Substitutions in a minibinder against a Novosphingobium HTH iclR-type domain-containing protein

The target was an HTH iclR-type domain-containing protein from Novosphingobium, with the sequence: MNSSPELGQVHELPTELVLGRYARLARTVQARRRARRVLLPSGMLVDVAWDLLLHLLAHRGDPAQTSLEALAAAAELSPTVAVRWLSLLQADGLVQFRPSGWELTPSFLPRMIGHFREHYPEAV

The starting design was a 70-residue minibinder: GGEELLRRWEDLEKKFSGPFREFTGFAVPATKEDIEEAEKDPKQMENLRRSLKIYEKAYEEDKKEYEALQ

Backbone model:
């Protein structure tokens, strides 16, 4: 009987250890983006949606960094503009509000980790 | 406390209704369950109160913009 390896279809469930590693990577990526932004001319557009998602991964579990005010500051938005962006991301199922702070949804978080694993395989 | 905060969040949700909600695309995120959970932790209650103030400010700014376009 000829057999190929068939891997079971088990979705990887991120452990807290894995989440911590990717949060640290996200903080490094965030710092590099900020350093590059200082170099660029004033008024150059940045990807606001990505900056908000990145910040939530980078500071997962830190209520001081995942409040609406902290997210607005991280993306260089007024708080009321940040409300509009978070509403859009929430409607798309990417983020959700919790009393402890905003967070990536359970459905999106593994996809974002997969993105980092694909594009930064040696860093983690 | 928590009952007052819930009432203010519910009042805000009513203000983001009808054509105004469609104009802003906005949904108020806090639920009764969120507020009940937050009552267990002063830091979470503080986050809800600060968030509410920002959402109330966002309502006033968006209302002015919406009415100016009518």
């Amino acid at each position: 009987m000829n057999s190929s390896p068939e891997l079971g279809q088990v979705h990887e469930l991120p452990t807290e250890l894995v989440l911590g590693r990717y949060a640290r990577l996200a903080r490094t990526v965030q710092a590099r983006r900020r350093a590059r932004r200082v170099l660029l001319p004033s008024g150059m557009l940045v990807d606001v949606a990505w900056d908000l998602l990145l910040h939530l991964l980078a500071h997962r579990g830190d209520p001081a960094q995942t409040s609406l005010e902290a997210l607005a500051a991280a993306a260089e938005l007024s708080p009321t503009v940040a409300v509009r962006w978070l509403s859009l991301l929430q409607a798309d199922g990417l983020v959700q509000f919790r009393p402890s702070g905003w967070e990536l949804t359970p459905s999106f978080l593994p996809r974002m980790i997969g993105h980092f694993r694909e594009h930064y395989p040696e860093a983690v | 406390g928590g009952e007052e905060l819930l009432r203010r969040w519910e009042d805000l949700e009513k203000k983001f209704s009808g054509p105004f909600r469609e104009f802003t695309g906005f949904a108020v995120p806090a639920t009764k369950e969120d507020i009940e959970e937050a009552e267990k932790d002063p830091k979470q209650m503080e986050n809800l109160r600060r968030s509410l103030k920002i959402y109330e400010k966002a309502y006033e700014e968006d209302k002015k913009e919406y009415e100016a376009l009518q």

All structures and binding outcomes reported here were predicted by computation, and none came from an assay.

Predicted affinity after I54R stood below that of the starting design, which remained the baseline. In binder helix 4, I54 had packed against target L68, E69 and P79, whereas the mutant could not be placed reliably. Although arginine can pair with glutamate, its charge probably suited this largely nonpolar patch poorly.

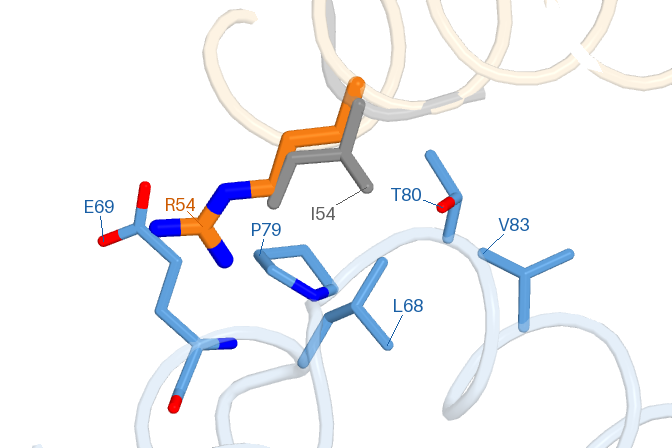
I54R is overlaid on the earlier pose near target L68, E69 and P79, with the old side chain gray, the new one orange and target residues blue. In every panel, a dashed line is a polar contact in that particular model; the description keeps to bonds found in a majority of the models.

According to the model, D34E likely diminished binding. D34, in binder helix 3, had rested against target P99, and no dependable pose emerged with glutamate. Because the charge was unchanged, the extra methylene may have been hard to accommodate beside the proline ring.

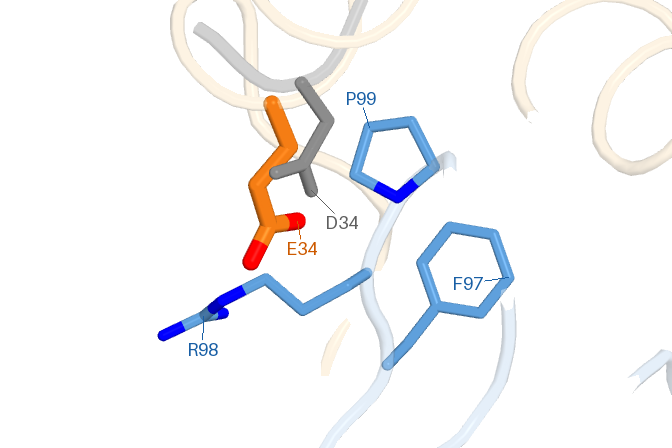
D34E is overlaid on the earlier pose near target F97, R98 and P99.

On our reading of the predictions, F26S was a loss for binding. The binder loop residue F26 had contacted target V83, but the mutant's placement was uncertain. A small, polar serine presumably could not cover the valine as the phenyl ring had.

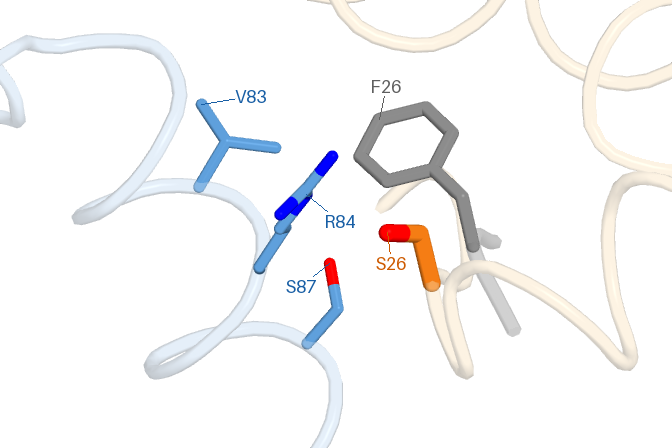
F26S is shown with target V83, R84 and S87.

The computed affinity conferred by A27F trailed that of the baseline. A27, in the same binder loop, had only grazed target S87 and Q90. The mutant gave no reliable complex, but a bulky aromatic ring was plausibly a poor partner for these polar residues.

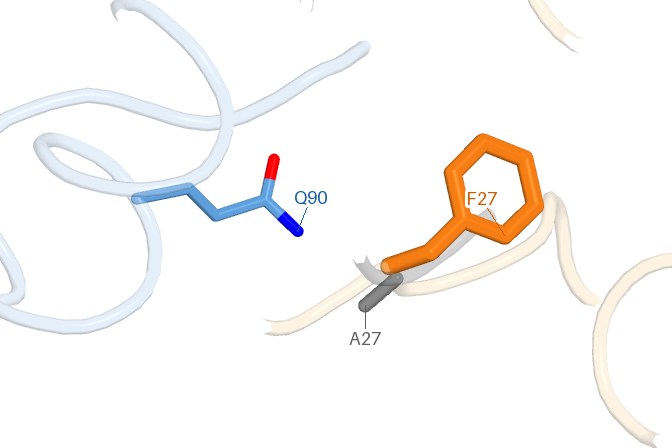
A27F is shown with target Q90.

I54L left the binder's modelled hold on the target looser than at baseline. Isoleucine's contacts with target L68, E69 and P79 gave way to an uncertain pose. Since leucine has the same size and similar hydrophobicity, the site appeared to favor the β-branched shape as well as nonpolar character.

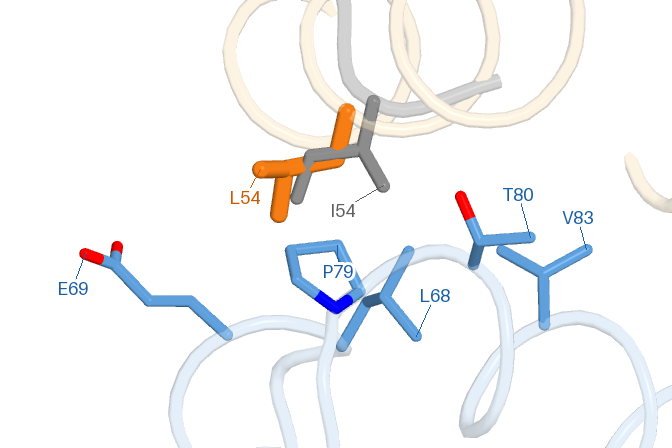
I54L is shown with target L68, E69, P79, T80 and V83.

The sequence containing G25N was predicted to bind about as tightly as the baseline and was not adopted. Binder loop residue G25 had lightly brushed target S87, whereas N25 lay against target L88. Elsewhere, binder F26 lost its packing with target V83, and binder Q44 with target S100, which may have offset the new contact.

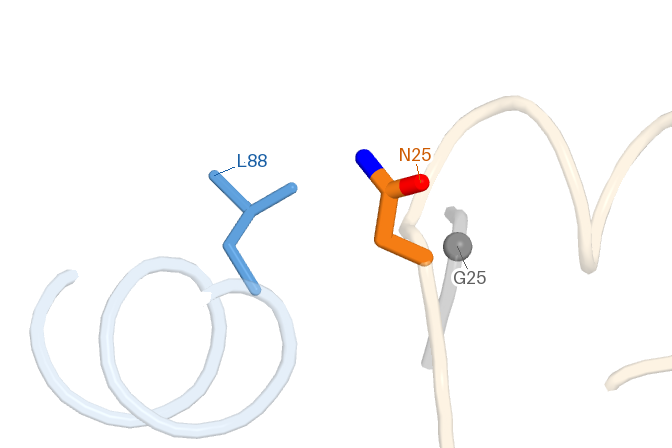
G25N is shown with target L88.

Expected affinity after A27P fell below the baseline. Alanine had made marginal contact with target S87 and Q90, and the mutant had no well-defined pose. Proline restricts the backbone and lacks an amide hydrogen, either of which could have disturbed the binder loop.

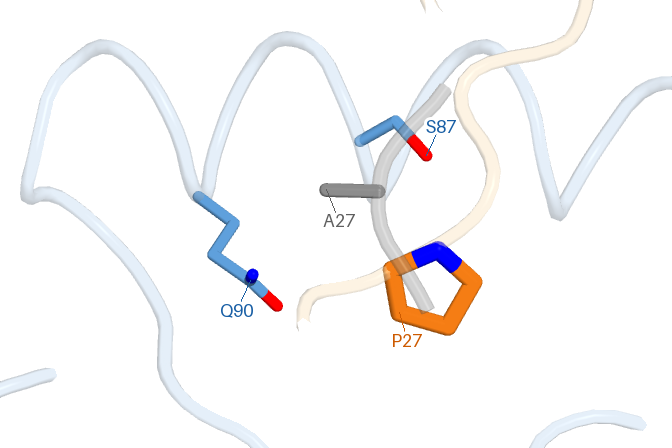
A27P is overlaid on the earlier pose near target S87 and Q90.

The model indicated that E61N likely weakened binding. E61, in binder helix 4, had both packed against and hydrogen-bonded to target T80. The mutant's contacts could not be assigned, but the shorter, neutral asparagine may have been unable to reach the threonine.

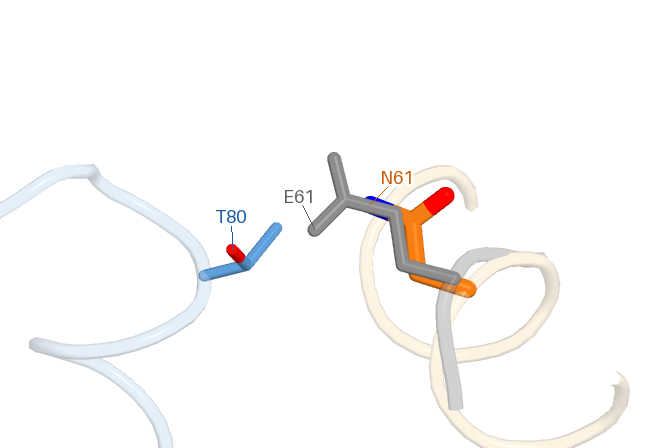
E61N is shown with target T80.

We read F26N as a predicted loss for binding. The ring that had covered target V83 was again removed, and the complex was again poorly defined. Together with F26S, this suggested that the binder loop needed a large hydrophobic side chain here.

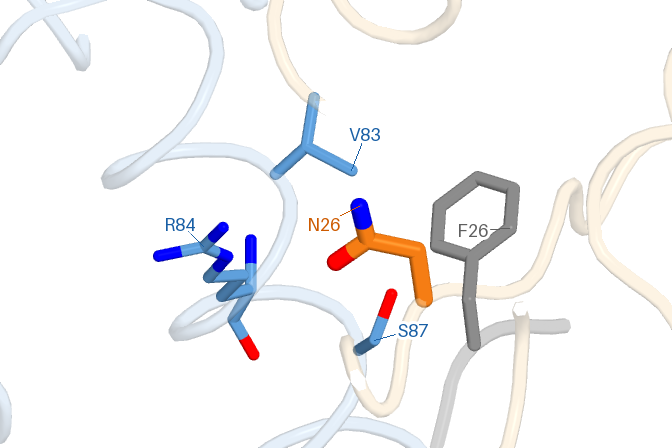
F26N is shown with target V83, R84 and S87.

The affinity modelled for Y55K lagged behind that of the baseline. Y55, in binder helix 4, had lain against target L68 and V83, while the lysine mutant lacked a trustworthy pose. A flexible, charged side chain was probably a poor replacement for an aromatic face against these aliphatic residues.

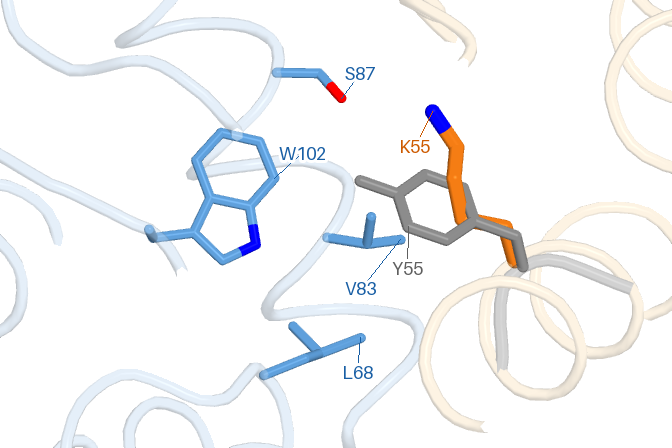
Y55K is shown with target L68, V83, S87 and W102.

D34N tightened the binder's predicted hold on the target, and this mutant became the baseline. N34 packed against target P99 just as D34 had, so the contacts did not explain the gain. Considered alongside D34E, the result suggested that a short, uncharged side chain suited this helix 3 position.

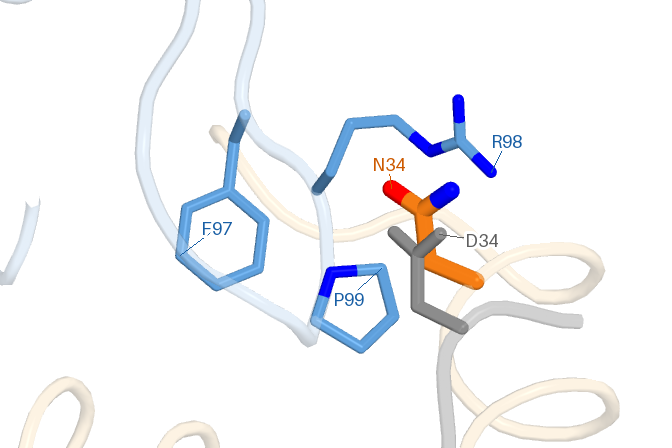
D34N is shown with target F97, R98 and P99.

The sequence containing N47Q bound more loosely in the model than the D34N baseline. N47, in binder helix 4, had hydrogen-bonded to the backbone of target P99, and the mutant could not be positioned with confidence. Glutamine retained the amide, but its added length may have spoiled the bond's geometry.

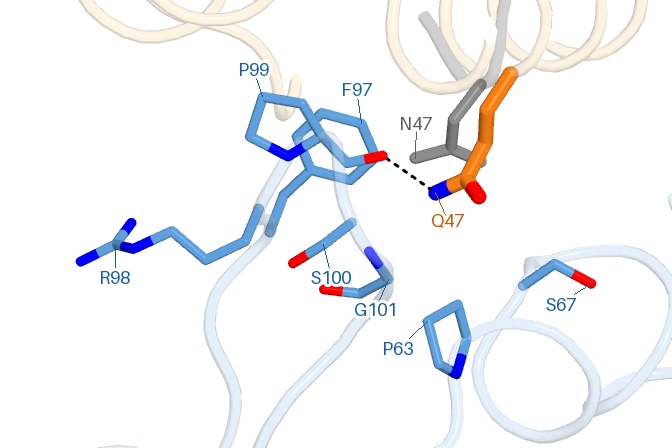
N47Q is shown with target F97, R98, P99, S100 and G101.

Computed affinity after S51G stood far below the baseline. Binder S51 had made only glancing contact with target F97, too little to account for so large a drop, and the mutant's pose was unresolved. Glycine, a poor helix former, may have destabilized helix 4, which carried much of the interface.

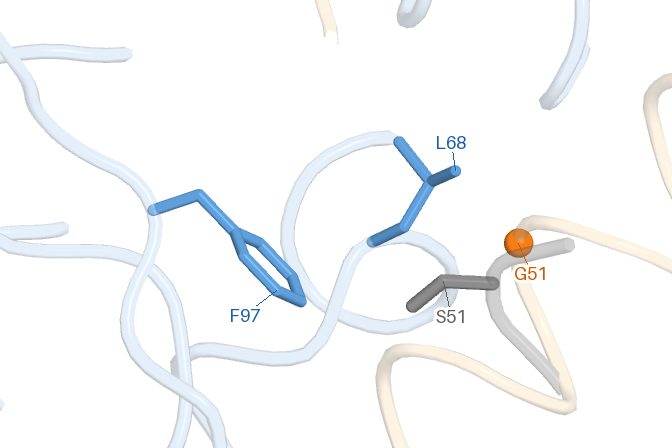
S51G is overlaid on the earlier pose near target L68 and F97.

By the model's account, A27E likely enhanced binding, and A27E/D34N became the baseline. In the D34N design, binder A27 had packed against target S87. E27 kept that contact, reached target A91 and formed a hydrogen bond from its own backbone to S87. A flexible, polar side chain may have settled the loop against this surface in a way that phenylalanine and proline could not.

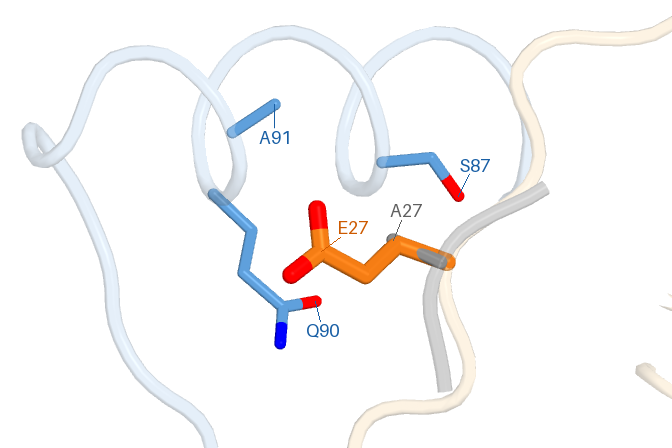
A27E is shown with target S87, Q90 and A91.

We judged G25K a gain for predicted binding, and it was carried into the baseline. Where glycine had skimmed target S87, K25 packed against target R84. That arginine also gained a hydrogen bond with the backbone of binder A58 and a salt bridge with binder E61, while packing was lost between binder A30 and target F97 and between binder A58 and target V83. As lysine and arginine are both positive, the benefit may have come from this wider rearrangement more than from the direct contact.

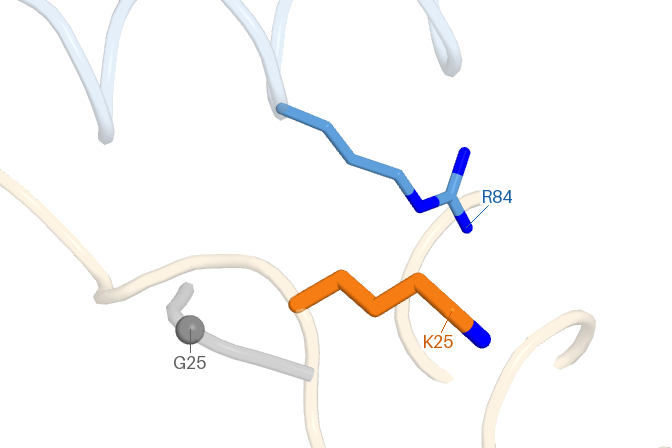
G25K is shown with target R84.

The expected affinity with E27P trailed far behind the baseline, and the substitution was discarded. P27 lay against target S87 but lacked the backbone hydrogen bond made by E27. Binder K25 also lost contact with target R84, and binder P29 with target F97 and W102. Consistent with A27P, proline appeared to distort the loop on both sides of this position.

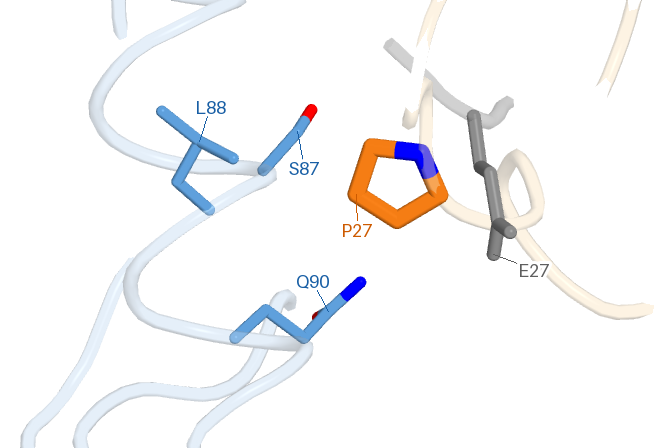
E27P is shown with target S87, L88 and Q90.

The best design overall, G25K/A27E/D34N, was predicted to bind far better than the starting design and had the sequence: GGEELLRRWEDLEKKFSGPFREFTKFEVPATKENIEEAEKDPKQMENLRRSLKIYEKAYEEDKKEYEALQ

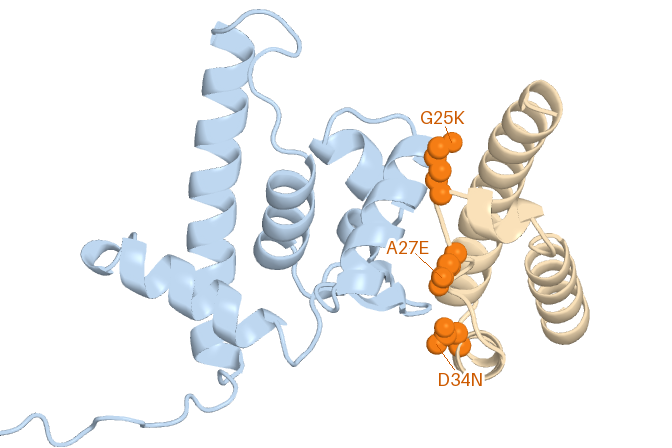
The final complex is shown with the target pale blue, the binder pale orange and the G25K/A27E/D34N side chains as orange spheres.

Overall, the predictions favored a binder that met this target with helix 4, supported by helix 3 and a loop. In helix 4, they favored β-branched I54 and aromatic Y55 over the target's L68, P79 and V83 patch, the short amide of N47 at the target P99 backbone, and the long carboxylate of E61 at target T80 and R84. Binder R50 and D62 formed salt bridges with target E69 and R84, respectively, and binder P29 and L48 covered target F97, although none of these binder positions was varied. In the loop, the preferred residues were lysine at 25, a hydrophobic ring at 26 and glutamate at 27, with its backbone bonded to target S87. In helix 3, a short, neutral amide was preferred at 34. The predictions argued against positive charge at binder positions 54 and 55, leucine at 54, lengthening at 34 or 47, asparagine at 61, small polar residues at 26, phenylalanine or proline at 27, and glycine at 51.